Q: What is the target?

A: It is LexA from Pseudomonadota, the repressor of the bacterial SOS response to DNA damage. The sequence may cover only one domain.

Q: These are the starting sequences.

Target: MNATLLILQPSQPGVSQVPLPLAQYPIPSARPEISHRISAGFPSPAADYTEDGLDLNALLVQHKAASFFFTVEGDSMRDAGILDGDKVVVDRSVAPLHGHIVIAVIDAEYTLKRLYCQRGRVELRPDNPAYKSICLAEGSELQIWGVVTGVVRKLRV

Minibinder, 63 residues: MSEDEFIKIAEREFEVNGHKIKVTRKRRGNGPYIFELEYDPNFEFSDEDEREILQKIVEMINQ

Here is the predicted structure of the unmutated complex.
Amino acid sequence: MNATLLILQPSQPGVSQVPLPLAQYPIPSARPEISHRISAGFPSPAADYTEDGLDLNALLVQHKAASFFFTVEGDSMRDAGILDGDKVVVDRSVAPLHGHIVIAVIDAEYTLKRLYCQRGRVELRPDNPAYKSICLAEGSELQIWGVVTGVVRKLRV
Amino acid sequence: MSEDEFIKIAEREFEVNGHKIKVTRKRRGNGPYIFELEYDPNFEFSDEDEREILQKIVEMINQ
Repeated sequence: MNATLLILQPSQPGVSQVPLPLAQYPIPSARPEISHRISAGFPSPAADYTEDGLDLNALLVQHKAASFFFTVEGDSMRDAGILDGDKVVVDRSVAPLHGHIVIAVIDAEYTLKRLYCQRGRVELRPDNPAYKSICLAEGSELQIWGVVTGVVRKLRV
Repeated sequence: MSEDEFIKIAEREFEVNGHKIKVTRKRRGNGPYIFELEYDPNFEFSDEDEREILQKIVEMINQ
């Protein structure tokens, strides 16, 4: 049963809990191995750029093969122009930086937030004042699944 | 706090399975690109058609 991993609405606004690869349909259930980890309170140049996620994407990489789609549920990123029902395009080959909109993994769930990563502090911030930021304790690690590179919206005329 | 409006960057038309789709690419500040797709509301794209549309969008992103 392919793609029956389309996710039930989570109780909080966010995204579907199943990444939809651009690749061949039906959609595989395997987890991608590329990830980026960011440590709170840890100024480490080596850890920030370990080979875990970047070498698999050597060079002239096929961004298509590293791009995935999530359906946006709710309005936690409304002020970024991302609306309920949009699809976000997520590129796992892009290294996450402060200010990026990212898909992070929190408590085994995908969440859509803006990354704040400065001066050893790591926060996931909604772009909507009705929602609370997620602040990571010093020394914690945040798993960034991928970086949002585009938003797709259907307009029925 | 961003008060800048979305600025139209480009507008293209393409076809998927014989159906025309108008795509407007917009951006506000340094935010992500927004691709607004306009098409016949009485037509429903198949999953395969939708994947093709999204592939074209990813190609535009990587240009």

Where does the binder sit?

A: Its third strand pairs with LexA's C-terminal strand around Val151 to Leu155, while its helix covers a neighboring patch that includes target Leu22, Lys64 and Phe69. All structures and outcomes here are computed rather than measured, with binding changes reflecting how a prediction model rates each interface. Each candidate is compared with the parent sequence, the best design so far.

Q: What does p.Pro41Leu/p.Ile61Lys do?

A: Computed binding goes down sharply, and the model cannot place the binder reliably. In the parent, loop residue Pro41 touches target Val157, and helix residue Ile61 rests against target Val89 and Thr149. A charge on that largely nonpolar patch is plausibly costly, though either mutation could be responsible.

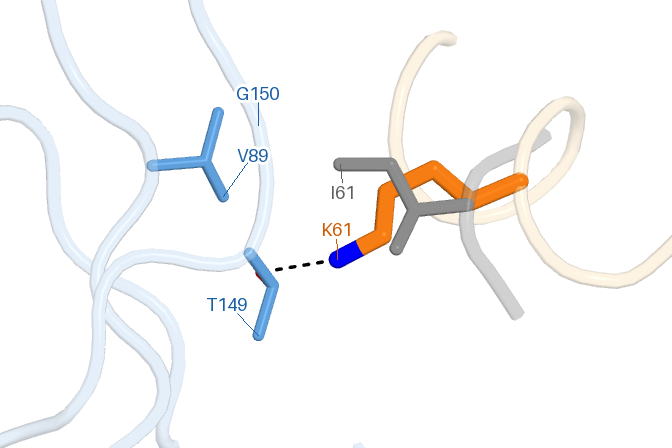
Close-up of p.Ile61Lys near target Val89, Thr149 and Gly150, with the old side chain gray, the new one orange and target residues blue. In every panel, a dashed line is a polar contact in that particular model; the text follows the consensus of the predictions, so the two can differ.

Q: And p.Arg28Glu/p.Pro32Gly, both at loop positions?

A: The predicted effect is strongly negative, again without a dependable binding arrangement. Arg28 donates a hydrogen bond to the backbone of target Asp79, which glutamate cannot do. Pro32 lies against target Ile101 and Val151, so glycine probably sacrifices both packing and rigidity.

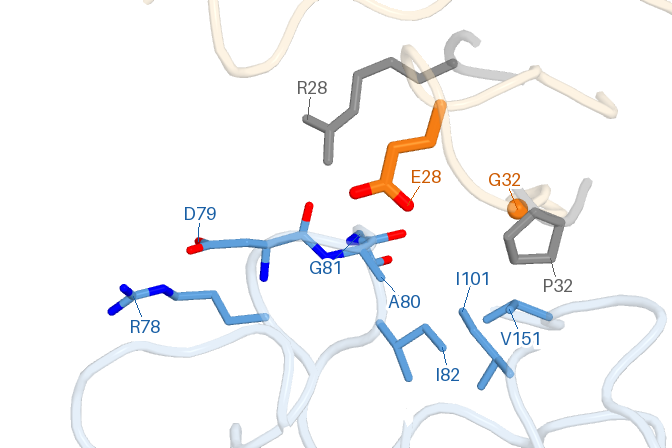
The p.Arg28Glu/p.Pro32Gly variant laid onto the parent's pose, near target Asp79, Ile101 and Val151.

Q: How does p.Leu37Tyr/p.Pro41Gln fare?

A: It outperforms in silico and becomes the parent sequence. On the binder's pairing strand, Tyr37 keeps leucine's contacts with target Val152 and Lys154 and its backbone bonds to target Arg153 and Leu155. Gln41 adds contact with target Arg156 and a backbone bond to target Val157, while binder Tyr39 gains one to target Leu155. Longer strand pairing may explain the gain, but neither mutation is isolated.

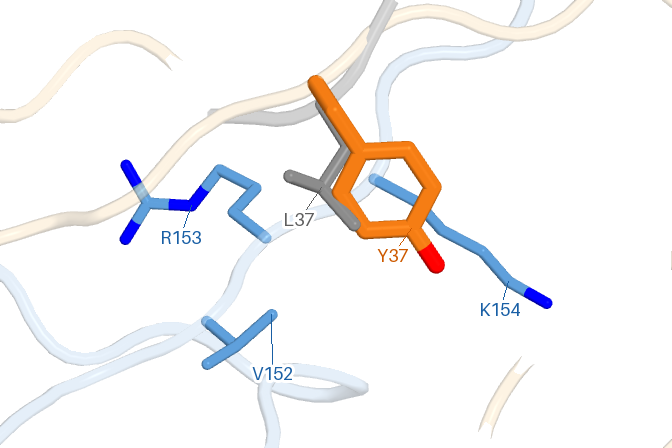
Close-up of p.Leu37Tyr beside target Val152, Arg153 and Lys154.

Q: What about p.Asp49Glu/p.Arg51Ala in the helix?

A: This candidate is computed to be unfavorable. Arg51 hydrogen-bonds to the backbone of target Pro21 and touches target Gln24, and alanine does neither. Position 49 has no lasting target contact with either acid. Binder Tyr39 also loses its hold on target Leu155.

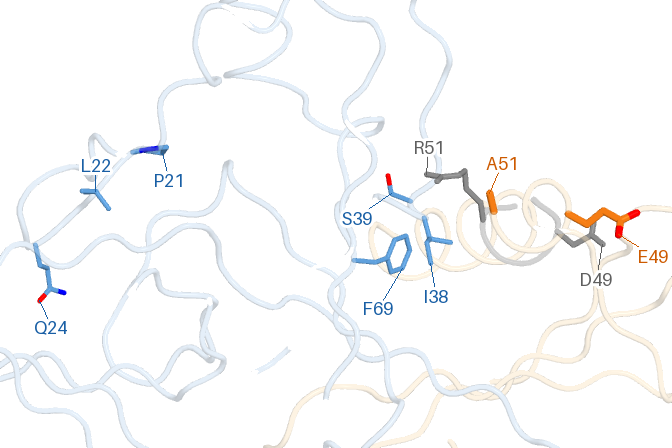
Close-up of p.Asp49Glu/p.Arg51Ala with target Pro21, Leu22, Gln24 and Phe69.

Q: And p.Asn17Ala/p.Arg51Ala?

A: It underperforms in silico. Loop position 17 stays off the interface, but Arg51's contacts disappear, the binder shifts, and its Tyr39 lets go of target Leu155 and Arg156. Arg51 may help steady this particular parent.

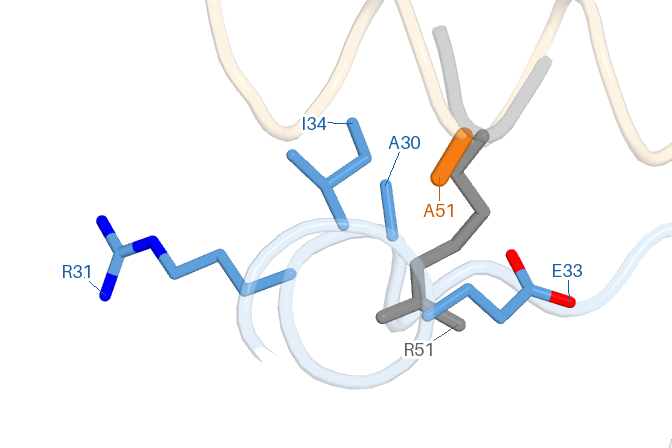
Close-up of p.Arg51Ala, with the old binder laid onto the new pose, near target Ala30, Arg31, Glu33 and Ile34.

Q: What happens with p.Leu54Asn/p.Glu59Ser?

A: Computed binding falls a long way. On the helix, Leu54 nestles against target Phe69, Lys87 and Val152, whereas polar asparagine retains only Phe69. Serine gives up Glu59's salt bridge to target Lys64. Both losses could contribute.

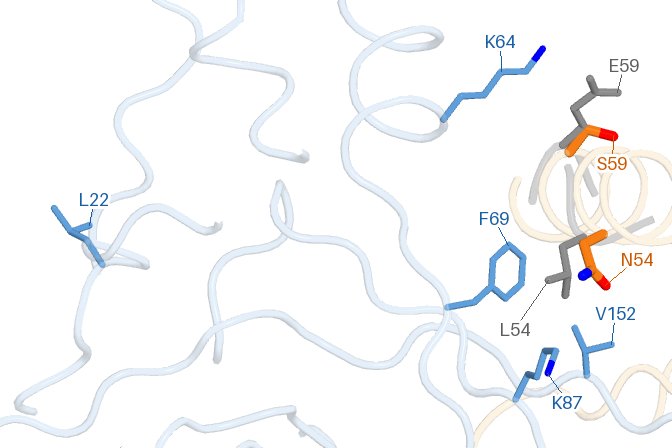
Close-up of p.Leu54Asn/p.Glu59Ser with target Leu22, Lys64, Phe69, Lys87 and Val152.

Q: How about p.Asn17Ala/p.Lys56Tyr?

A: It is inferior by the score. Neither loop position 17 nor helix position 56 consistently touches LexA, before or after. Binder Arg51 and Gln55 lose their hydrogen bonds to the backbone of target Pro21 and Leu22, but the contacts do not reveal why.

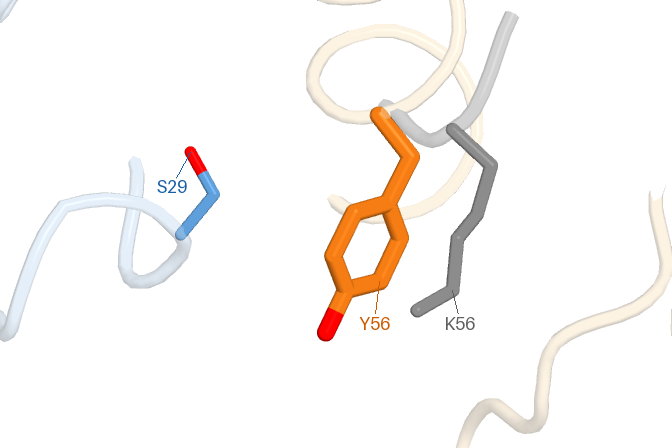
Close-up of p.Lys56Tyr near target Ser29.

Q: And p.Val23Ala/p.Asp49Glu?

A: The predicted effect is very negative, although neither position engages LexA. Val23 is in the binder's second strand, where alanine might weaken the fold that supports the interface. That is only an inference; the visible changes include binder Glu38 and Tyr39 parting from target Val157 and Leu155.

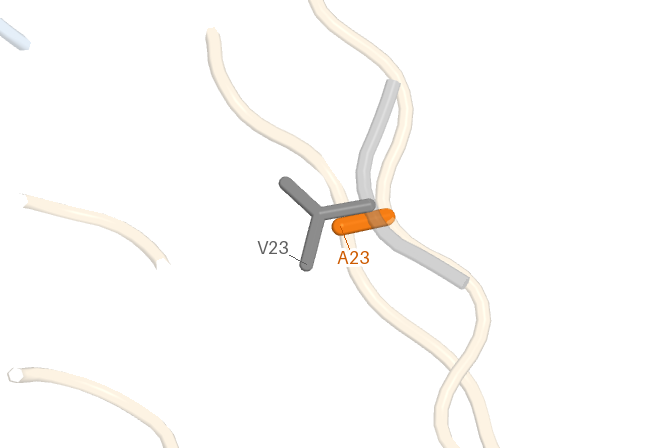
Close-up of p.Val23Ala, with no target residue near enough to be drawn.

Q: What does p.Tyr37Met/p.Arg51Asn give?

A: Computed binding goes down. Met37 preserves tyrosine's backbone bonds and its contacts with target Val152 and Lys154. Asn51, shorter than arginine, no longer reaches target Pro21 or Gln24. That is the clearer loss, though removing the aromatic ring may matter too.

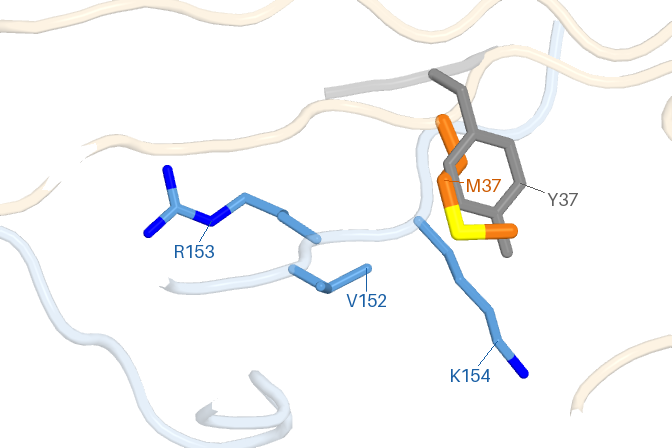
Close-up of p.Tyr37Met beside target Val152, Arg153 and Lys154.

Q: How does p.Pro32Phe/p.Asn62Lys compare?

A: It underperforms badly in silico. Phe32 meets the same target residues as proline, Ile82, Ile101 and Val151, but may not hold the loop in the same shape. At the helix end, Asn62's contact with target His63 gives way to lysine merely grazing target Ala65.

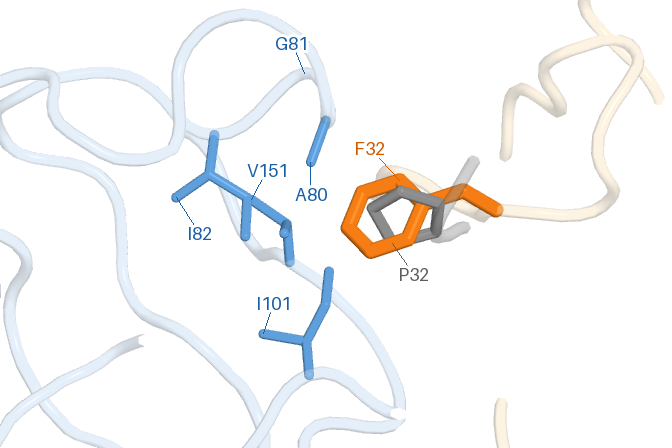
Close-up of p.Pro32Phe with target Ala80, Gly81, Ile82, Ile101 and Val151.

Q: And p.Arg28His/p.Tyr37Glu?

A: The pair is computed to be highly unfavorable. His28 loses arginine's faint contact with target Arg78 to Gly81. Glu37 keeps the backbone bonds and tyrosine's neighbors but forms no salt bridge with target Lys154, so it may leave an uncompensated charge against nonpolar target Val152.

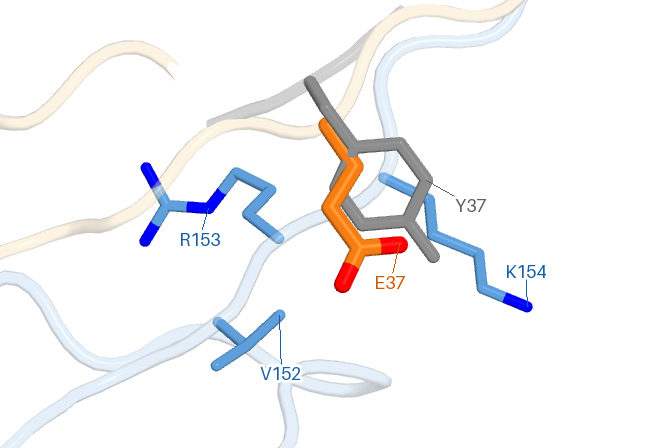
Close-up of p.Tyr37Glu beside target Val152, Arg153 and Lys154.

Q: What about p.Tyr39Val/p.Lys56Tyr?

A: It is superior by the score, and both mutations pass into the parent sequence. Val39 gives up tyrosine's contacts with the side of the target strand at Leu155 and Arg156, but still touches target Lys154 and keeps backbone bonds to target Leu155 and Val157. The backbones of binder Asp40 and Phe43 now hydrogen-bond to target Arg156. Valine suits strands, and its smaller size may give that arginine room. Tyr56 has no persistent target contact, so its share is unclear.

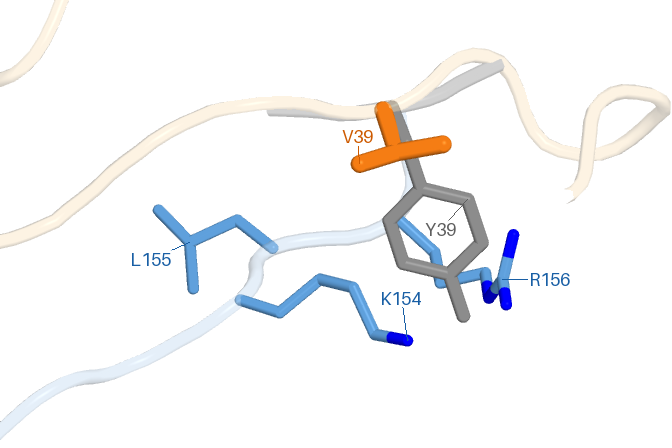
Close-up of p.Tyr39Val with target Lys154, Leu155 and Arg156.

Q: How does p.Tyr37Leu/p.Asp49Glu do?

A: Computed binding drops. Leu37 keeps the backbone bonds and target Val152 but loses target Lys154, and binder Pro32 withdraws from target Ala80 and Ile82. Tyrosine's ring may cover the lysine's hydrocarbon stem better. Glu49 remains off the interface, yet a cost from it cannot be excluded.

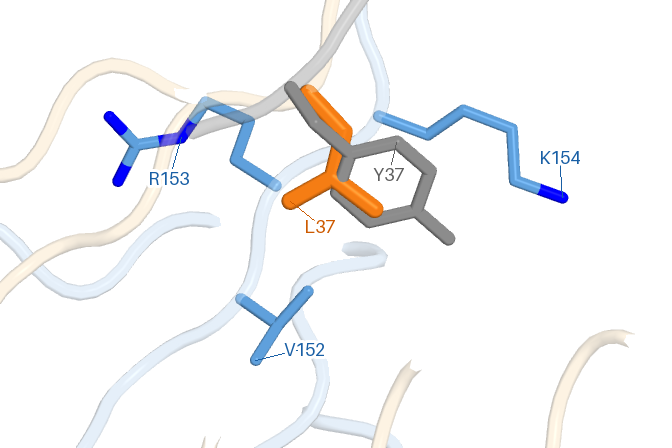
Close-up of p.Tyr37Leu beside target Val152, Arg153 and Lys154.

Q: And p.Asp49Glu/p.Gln55Ala?

A: The predicted effect is negative. From the helix, Gln55 leans on target Leu22 and hydrogen-bonds to its backbone. Alanine only brushes target Leu22 and Tyr25, and the binder moves. The missing bond is a plausible cause, with the same doubt about Glu49.

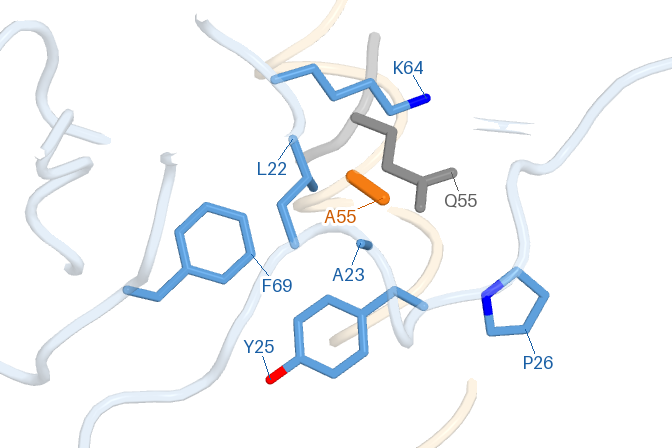
Close-up of p.Gln55Ala with target Leu22, Ala23, Tyr25 and Phe69.

Q: What does p.Asn17Ala/p.Arg51Ala do in this parent?

A: Computed binding is essentially unchanged, so the parent sequence stays. Ala51 loses arginine's contacts with target Pro21 and Leu22, and position 17 still makes none. The same pair is unfavorable in the earlier parent; perhaps the added bonds to target Arg156 make Arg51 less important here.

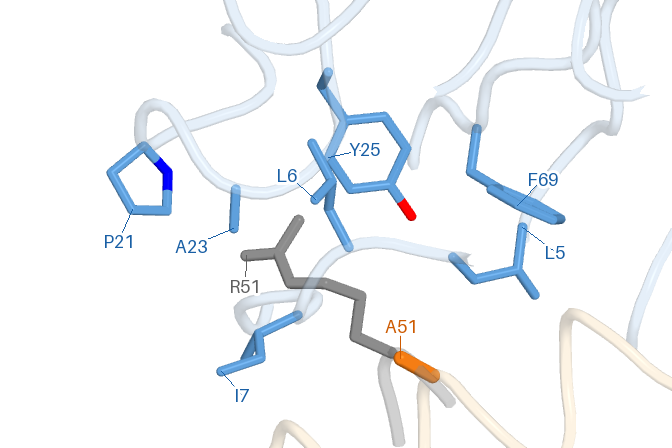
Close-up of p.Arg51Ala near target Pro21, Ala23, Tyr25 and Phe69.

Q: And p.Asn17Ala/p.Tyr37Leu?

A: This candidate is inferior by the score. Leu37 again holds target Val152 but misses target Lys154, and binder Ile34 and Glu36 lose packing against target Arg153. Since noncontacting Ala17 is tolerated alongside Ala51 in this parent, the loss of tyrosine is the likelier cause.

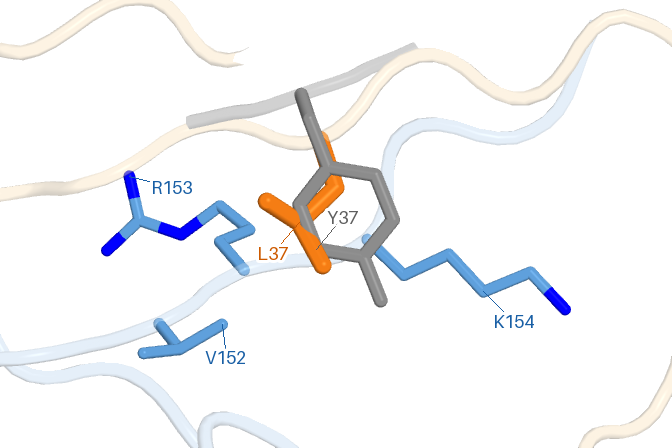
Close-up of p.Tyr37Leu with target Val152, Arg153 and Lys154.

Q: What follows from p.Tyr33His/p.Glu50Lys?

A: Computed binding goes down steeply. His33, just before the pairing strand, keeps the backbone bond to target Val151. In the helix, Lys50 breaks Glu50's salt bridge with target Lys154, and the binder shifts. The charge reversal is the more obvious suspect.

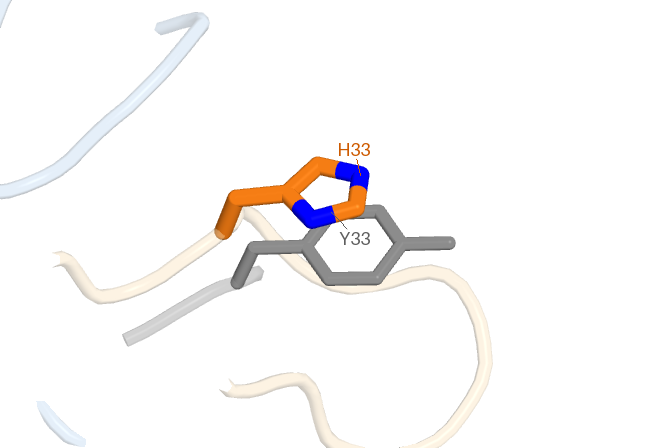
Close-up of p.Tyr33His, with no target residue close enough to show.

Q: How about p.Gln41Gly/p.Leu54Phe?

A: It underperforms in silico. Gly41 loses glutamine's light contact with target Arg156 and Val157. Phe54 keeps target Phe69 and Val152 but trades target Leu22 for Lys87, and binder Val39 loses its backbone bond to target Leu155. A looser loop or a bulkier helix face could disturb the pairing.

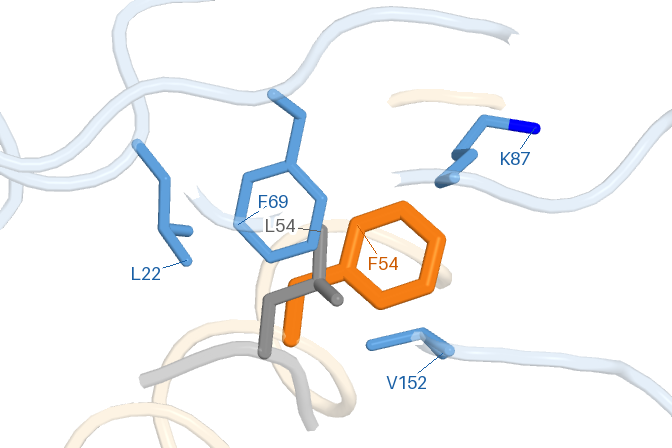
Close-up of p.Leu54Phe with target Leu22, Phe69, Lys87 and Val152.

Q: And p.Tyr33Val/p.Glu38Phe?

A: The pair is computed to be unfavorable. Val33 retains the backbone bond to target Val151, and on the strand Phe38 adds target Leu155 to glutamate's contact with target Val157. Binder Arg51 releases target Pro21 and Leu22, but this parent can tolerate that, so the contacts leave the decline unexplained.

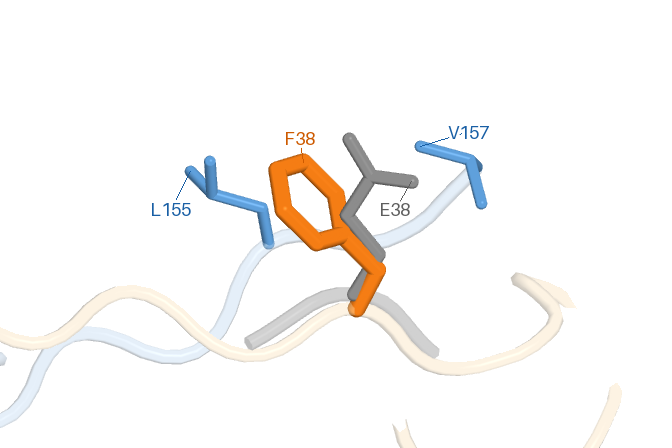
Close-up of p.Glu38Phe beside target Leu155 and Val157.

Q: Which design is best overall?

A: It is p.Leu37Tyr/p.Tyr39Val/p.Pro41Gln/p.Lys56Tyr, whose computed binding is far above the starting design's, with a confidently predicted interface.

Final sequence: MSEDEFIKIAEREFEVNGHKIKVTRKRRGNGPYIFEYEVDQNFEFSDEDEREILQYIVEMINQ

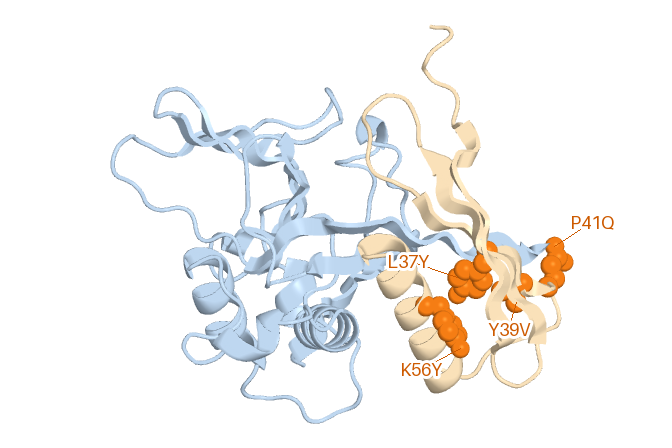
The whole final complex, with the target pale blue, the binder pale orange and side chains that differ from the start as orange spheres.

Q: What does this target want from a binder?

A: The predictions favor long backbone pairing with LexA's Val151 to Val157. On the binder, that goes with aromatic Tyr37 over target Val152 and Lys154, compact Val39, and Gln41 beyond it, with Pro32 against target Ile82, Ile101 and Val151 and Arg28 near target Asp79.

The favored helix offers aliphatic Leu54, Ile57, Val58 and Ile61 to the neighboring patch, Gln55 to the backbone of target Leu22, and Asn62 to target His63. Binder acids meet LexA's positive charges: Glu36 with Arg153, Glu44 with Arg156, Glu50 with Lys154 and Glu59 with Lys64. Binder Arg51 appears dispensable in the final design.

Because mutations come in pairs, individual preferences remain inferences. The predictions disfavor candidates with a charge at binder position 37 or 61, asparagine or phenylalanine at 54, lysine at 50, or a replacement for Pro32 or Tyr33. Positions away from the interface also deserve care, since the candidate with Ala23 and all those with Glu49 underperform in silico.